# Designing a nanobody against Protein L from Chimaeribacter

The target is Protein L from Chimaeribacter, possibly just one domain of it.

Target sequence: MALYKYENFLRQSRVAAFDVIYDPGAIAVYPGIYRCTSCGDEIAVGSGQRLPELNHRQHYGSVPVRWQLLVYPQLRS

The binder is a nanobody (VHH) of 119 residues, numbered sequentially along its chain rather than by an antibody scheme.

Starting design: QVKLQESGGGLVQPGGSLRLSCASSVPISRFNLMGWYRQAPGKQRELVAGIFINGGTSYADSVKGRFTISRDDAKNTVFLQMNSLTTEDTAVYYCNAESLTPYDADEYWGQGTQVTVSS

Backbone model:
């Protein structure tokens, strides 16, 4: 689980972007921190980058590597 | 003002098929992600299928291989083709659209359509 110090720097959102489960190799539409649904490992990816298909160093073999958006960065107005 | 209207729900026998439609009052190209949630009595609402503006799709494990989401931008409509239905698919199905940007997050919900799978 990602660490943070100041809760008030984070804002909870309920939009569907956080519910999507991405298959291996899918293109990340949203930049941010993604979580592996099998092992909980967390990675940072840019918009348009491919999510890892294999070997993010947590598991191998038959366990699917799938990703879910954990944190989406916002720009200040 | 954005409005989403679902249709195509109803009663169907196990093994049957239904096609849900979600018509948008605005061009669906405004939304980065559209999709279908469902909620059965006593259960949490879950994302069933989603389709991104770039055409990418995502499905819940429980529906993979049976459900297909698609979009028709000319008709401002998203579809959910549901095949091989079982009683576990009985739920209210909700259309959702969202536009998540670096500056804002907007989301819209339809009113829901009932799908009942029963012999």
């Amino acid at each position: 689980m990602a660490l943070y110090k100041y809760e008030n720097f984070l804002r909870q959102s309920r939009v569907a972007a956080f519910d999507v489960i991405y298959d291996p190799g899918a293109i990340a539409v949203y930049p941010g921190i993604y979580r592996c649904t099998s092992c909980g490992d967390e990675i940072a990816v840019g918009s348009g980058q491919r999510l890892p298909e294999l070997n993010h160093r947590q598991h191998y073999g038959s366990v699917p590597v799938r990703w879910q958006l954990l944190v989406y960065p916002q720009l200040r107005s | 003002q954005v409005k989403l209207q679902e249709s195509g729900g109803g009663l169907v026998q196990p093994g049957g098929s239904l096609r849900l439609s979600c018509a948008s009052s605005v061009p669906i190209s405004r939304f980065n992600l559209m999709g279908w949630y469902r909620q059965a009595p006593g259960k949490q609402r879950e994302l069933v299928a989603g389709i991104f503006i770039n055409g990418g799709t995502s499905y819940a494990d429980s529906v993979k291989g049976r459900f297909t989401i698609s979009r028709d931008d000319a008709k401002n409509t998203v579809f959910l083709q549901m095949n091989s239905l079982t009683t576990e698919d009985t739920a209210v199905y909700y259309c959702n659209a969202e536009s998540l940007t670096p500056y804002d997050a907007d989301e819209y919900w339809g009113q829901g359509t009932q799908v009942t799978v029963s012999s």

The site on the target is mostly loop. It takes in a stretch from R14 to D23, with helical residues at A16, A17 and D19, along with I27, V29, Y30, R66 and a tail segment from Y72 to L75. Each round edits the running best and is compared with it. All structures and binding outcomes here are computed predictions, not measurements.

## The CDR loops facing the target's Y30 and tail

Round 1. If we introduce T101→L in CDR3, should we expect the binder to improve?

Result: No, expect no meaningful change. The binder's T101 hydrogen-bonds through its backbone to the target's Y72 and Q74. Leucine keeps the Y72 bond, which may be why little changes. The binder's 101 and P102 both lose their bonds to Q74, while its Y103 gains contact with the target's R76. The starting design stays.

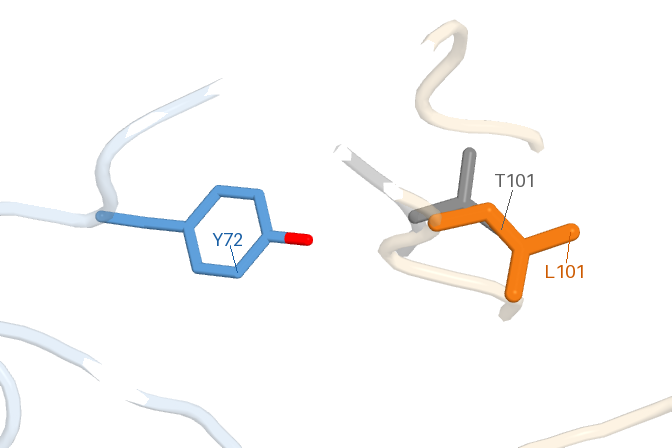
T101→L beside the target's Y72, with the old side chain gray, the new one orange and the target's residues blue. Dashes in these pictures mark polar contacts in a single prediction; the text goes by what most predictions agree on, which may be fewer bonds.

Round 2. Do N32→Y and L33→G in CDR1, with P102→I in CDR3, favour or disfavour binding?

Result: They strongly disfavour predicted binding. Beforehand, the binder's N32 rests on the target's Y30, L33 on A16 and V20, and P102 on L75. The variant cannot be placed reliably. Glycine removes a hydrophobic side chain and replacing proline frees the backbone, but no edit can be blamed individually. None is kept.

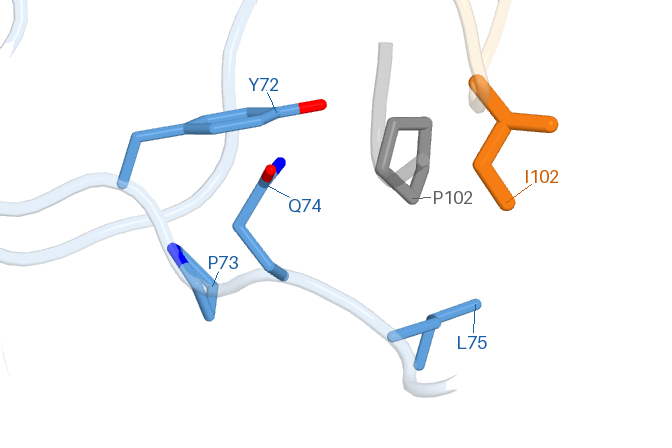
P102→I with the target's Y72, P73, Q74 and L75, the variant laid onto the earlier design's pose.

Round 3. Do N32→Y, F52→W in CDR2 and E107→W in CDR3 leave the binder better or worse than the running best?

Result: Worse, by prediction. The binder's N32 originally meets the target's Y30, F52 covers V20, Y22, V29 and Y30, and E107 lies against V15. Every replacement is a larger aromatic, so crowding is plausible, but with no trustworthy pose that remains a guess. The edits are dropped.

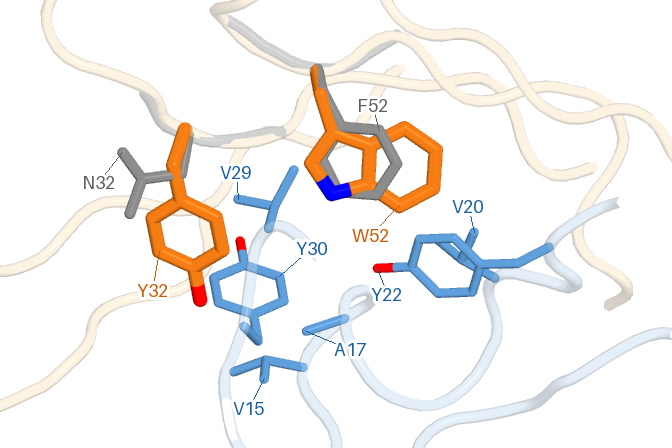
N32→Y and F52→W near the target's V15, V20, Y22, V29 and Y30, the variant laid onto the earlier design's pose.

## CDR3 and the flank of CDR2

Round 4. Is the L100→V variant, in CDR3, better, worse or the same as the running best?

Result: Predicted to be about the same. The shorter valine keeps leucine's contacts with the target's V15 and Y72 but no longer reaches Y30. The binder's N32 also leaves Y30, and backbone bonds from its T101 to Y72 and P102 to Q74 disappear. The contacts do not explain why these losses cost so little. L100 stays.

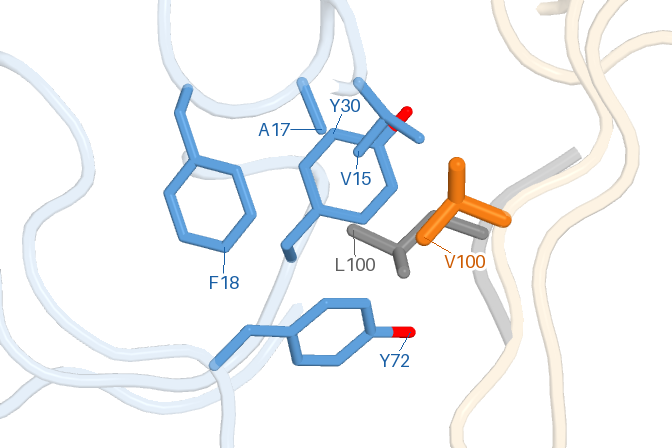
L100→V among the target's V15, A17, F18, Y30 and Y72.

Round 5. Is S58→G in CDR2 a neutral change as far as binding goes?

Result: Yes, it is predicted to be neutral. The binder's S58 hydrogen-bonds to the backbone of the target's I21, whereas glycine only grazes V20 and I21. The binder's P102 also loses its bond to the target's Q74. The serine bond may be worth little because water can replace it. S58 stays.

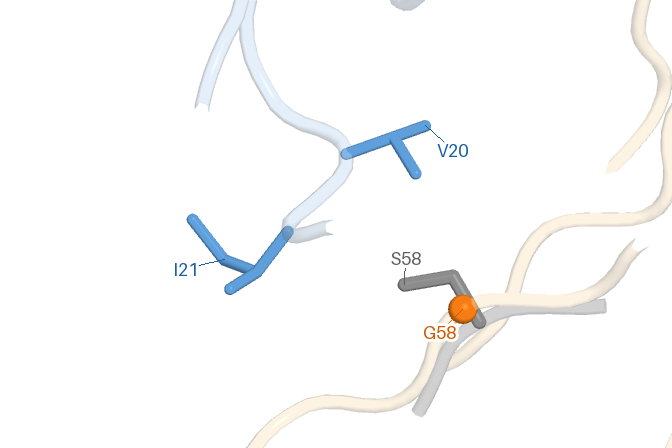
S58→G next to the target's V20 and I21.

Round 6. Would the A105→T variant, in CDR3, bind better or worse than the running best?

Result: Neither; expect about the same. Alanine just brushes the target's V15, and threonine brushes V15 and Q74. The position seems too peripheral for the added hydroxyl and methyl to matter. The starting design is still the running best.

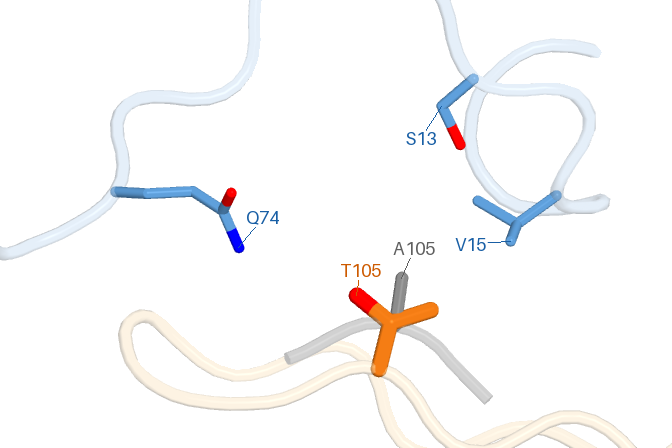
A105→T near the target's S13, V15 and Q74.

## Around the target's Y30 and short helix

Round 7. If we introduce N32→T in CDR1, should we expect the binder to improve?

Result: Yes, an improvement is expected. Asparagine only leans on the target's Y30 in this design, while threonine also hydrogen-bonds to it. Meanwhile the binder's E98 gives up its own bond to Y30, and L100 loses contact with the target's V15. A compact polar partner for the tyrosine may outweigh those losses. This variant becomes the running best.

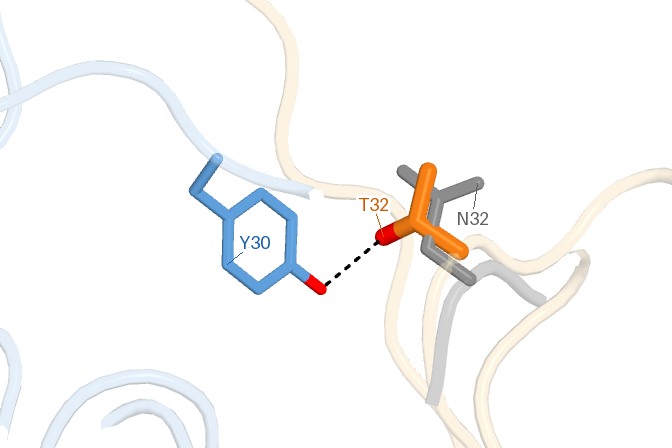
N32→T beside the target's Y30.

Round 8. Do S29→F and T32→N in CDR1, with E98→L in CDR3, favour or disfavour binding?

Result: They favour predicted binding. The binder's position 29 has no lasting target contact before or after, and the restored N32 keeps both the packing and the hydrogen bond with the target's Y30. The binder's E98 had touched the target's V15 and A16 and bonded to the backbone of A16 and A17; leucine nestles against all three.

The binder's E107 gains a bond to the target's A16 backbone, while T101 and P102 lose theirs to Q74. Replacing a charge with a hydrocarbon plausibly suits this nonpolar patch, though no edit's share is isolated. All three are carried forward.

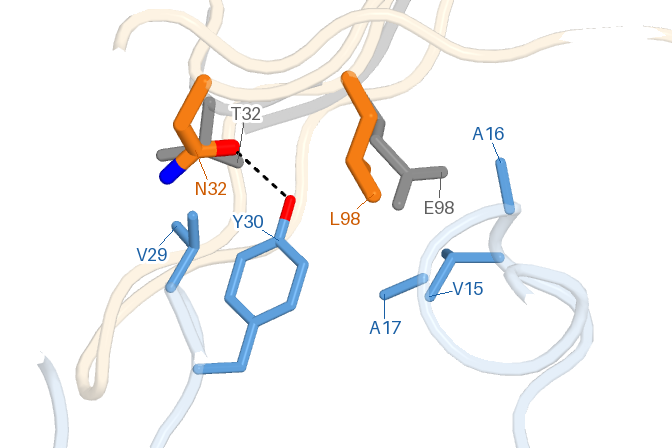
E98→L and T32→N with the target's V15, A16, A17, V29 and Y30.

## CDR3 and CDR1 along the tail and helix

Round 9. Does Y103→M in CDR3 leave the binder better or worse than the running best?

Result: Far worse, by prediction. Tyrosine lies against the target's L75, whereas methionine leaves it and only skims R11. The flexible side chain may settle this part of CDR3 differently, but the lost contact alone does not explain so large a fall. Y103 stays.

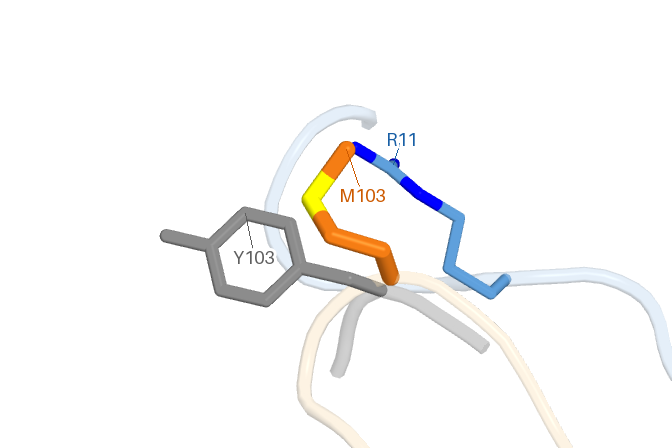
Y103→M near the target's R11, the old binder laid onto the new pose.

Round 10. Is the E107→M variant, in CDR3, better, worse or the same as the running best?

Result: Predicted to be far worse. The binder's E107 touches the target's V15 and hydrogen-bonds to the backbone of A16. The variant yields no dependable pose. Methionine is a poor hydrogen-bond partner, so it probably cannot stand in for the carboxylate at the start of the helix. E107 is retained.

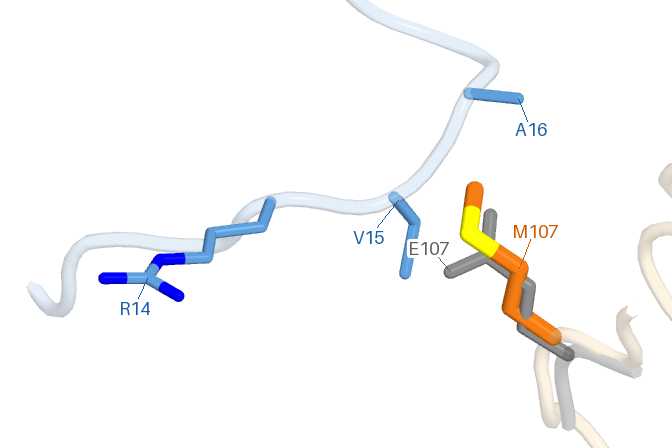
E107→M by the target's R14, V15 and A16, the variant laid onto the earlier design's pose.

Round 11. Is L33→I in CDR1 a neutral change as far as binding goes?

Result: No, it is predicted to be highly detrimental. Leucine fits against the target's A16 and V20; with isoleucine, the binder's placement becomes uncertain. The two are equal in size, but isoleucine branches closer to the backbone, suggesting that shape matters here as well as hydrophobicity. L33 stays.

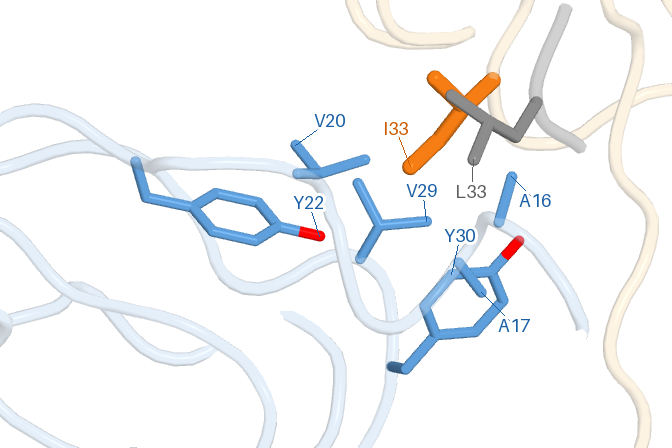
L33→I with the target's A16, A17, V20, Y22, V29 and Y30.

Round 12. Would the P102→D variant, in CDR3, bind better or worse than the running best?

Result: Expect far worse binding. Proline sits against the target's L75, and their backbones are hydrogen-bonded. With aspartate the pose shifts, and the residue instead makes a backbone bond to the target's R11 and a salt bridge with R76. The charge pair apparently cannot replace proline's rigidity and nonpolar fit. P102 stays.

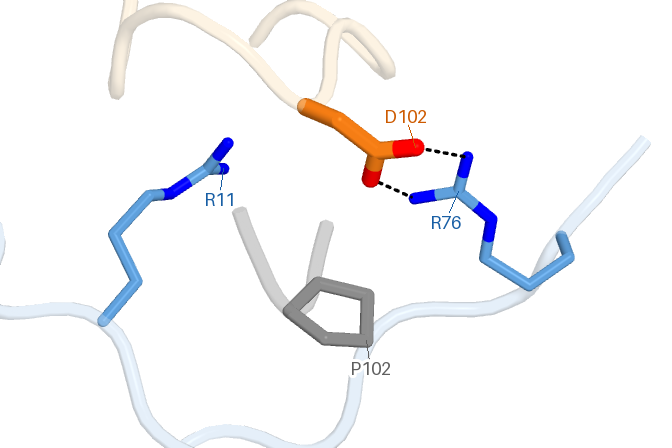
P102→D with the target's R11 and R76, the old binder laid onto the new pose.

Round 13. If we introduce T101→V in CDR3, should we expect the binder to improve?

Result: No, expect a steep decline. Threonine's backbone bonds to the target's Y72, and the valine variant has no reliable pose. Valine swaps a hydroxyl for a methyl, yet leucine also lacks the hydroxyl and was tolerated in the starting design. The contacts do not explain the difference. The edit is discarded.

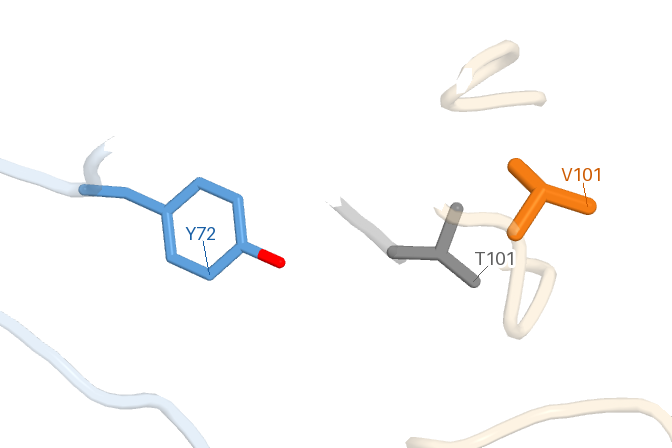
T101→V beside the target's Y72, the variant laid onto the earlier design's pose.

## The patch around the target's V29, and CDR3

Round 14. Does F52→L in CDR2 favour or disfavour binding to the target?

Result: It favours predicted binding. Phenylalanine spans the target's V20, Y22, V29 and Y30, while leucine meets only Y22 and V29. Contact with the target's V20 passes from the binder's L47 to its S58. A smaller hydrophobic side chain may let the surfaces settle together more comfortably, even though it touches less. This is the new running best.

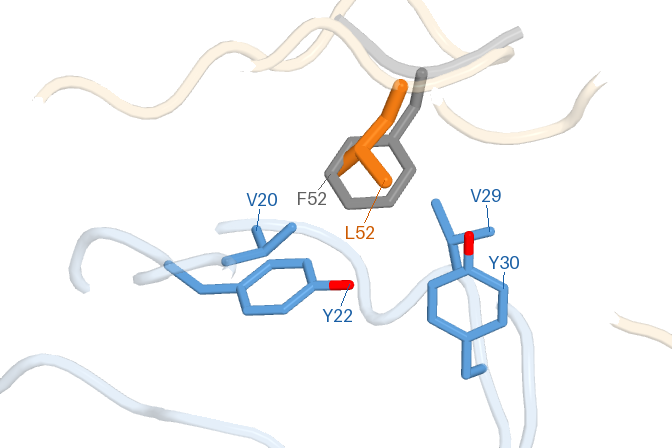
F52→L among the target's V20, Y22, V29 and Y30.

Round 15. Do N32→T in CDR1, with S99→F and Y103→S in CDR3, leave the binder better or worse than the running best?

Result: Neither; predicted binding looks about equal. Threonine repeats asparagine's packing and hydrogen bond with the target's Y30, and the binder's position 99 stays without a persistent contact. S103 only grazes the target's L75, while the binder's N54 gains contact with V29. The edits may offset one another, but tyrosine at 103 is evidently dispensable in this combination. None is kept.

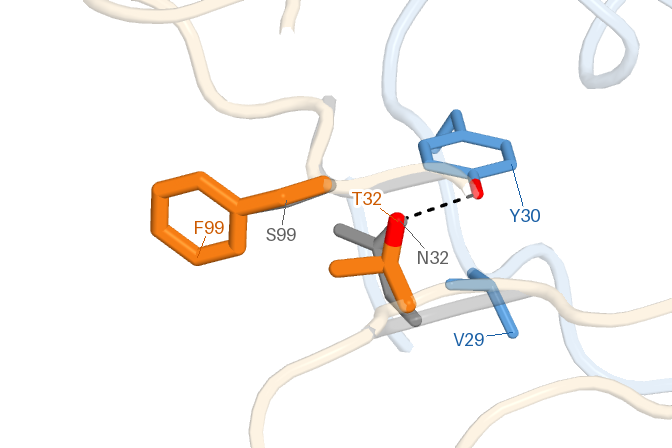
N32→T and S99→F, with the target's V29 and Y30.

Round 16. Is the T101→N variant, in CDR3, better, worse or the same as the running best?

Result: Predicted to be about the same. Asparagine preserves the backbone bond to the target's Y72, as leucine did. Both polar and nonpolar side chains can therefore fit, which leaves valine's result unexplained. T101 stays.

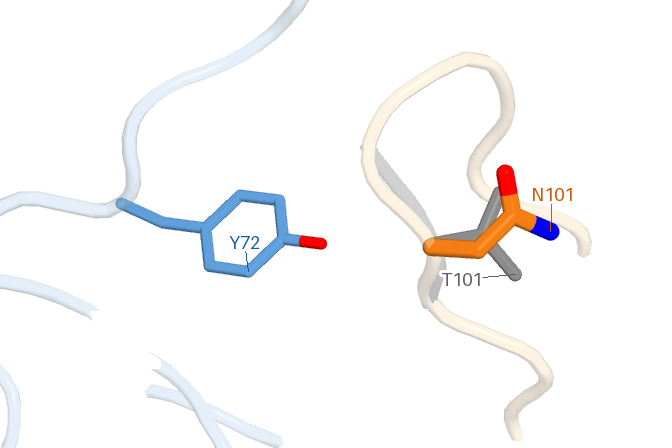
T101→N beside the target's Y72.

## The whole interface

The overall best comes from round 14 and differs from the start by S29→F, F52→L and E98→L. It has a confidently modelled interface and is predicted to bind far better than the starting design.

Final design: QVKLQESGGGLVQPGGSLRLSCASSVPIFRFNLMGWYRQAPGKQRELVAGILINGGTSYADSVKGRFTISRDDAKNTVFLQMNSLTTEDTAVYYCNALSLTPYDADEYWGQGTQVTVSS

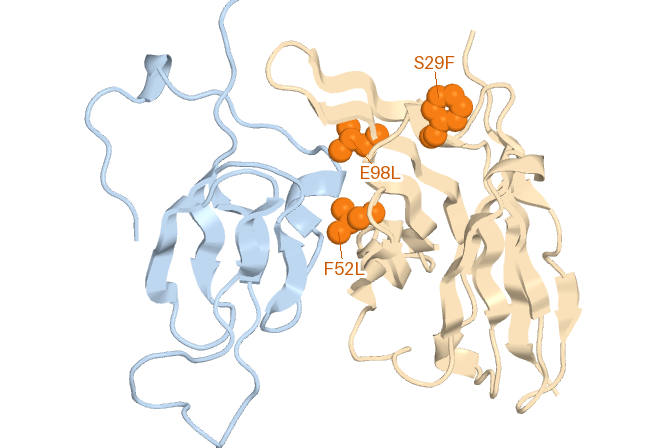
The final complex, with the target pale blue, the binder pale orange and the side chains that differ from the start as orange spheres.

## What this target wants from a binder

The predictions favour well-fitted aliphatic side chains on the target's nonpolar patches: the binder's L33 against A16 and V20, L52 against Y22 and V29, and L98 against V15, A16 and A17, although L98 was tested only alongside other edits. They also favour a small polar residue at binder position 32 that bonds to the target's Y30, and E107 to meet the A16 backbone.

Along the target's tail, they favour the binder's P102 against L75 and a backbone bond from 101 to Y72, with Y103 a sensible default. The framework adds bonds from the binder's Y37 to the target's D19 and from D61 to R66, neither tested by an edit. Binder positions 58, 100 and 105 tolerate the modest changes tried.

The predictions argue against the single edits L33→I, T101→V, P102→D, Y103→M and E107→M, and against loading binder positions 32, 52 and 107 with larger aromatics together. Here, fit appears to matter more than added bulk or an extra salt bridge.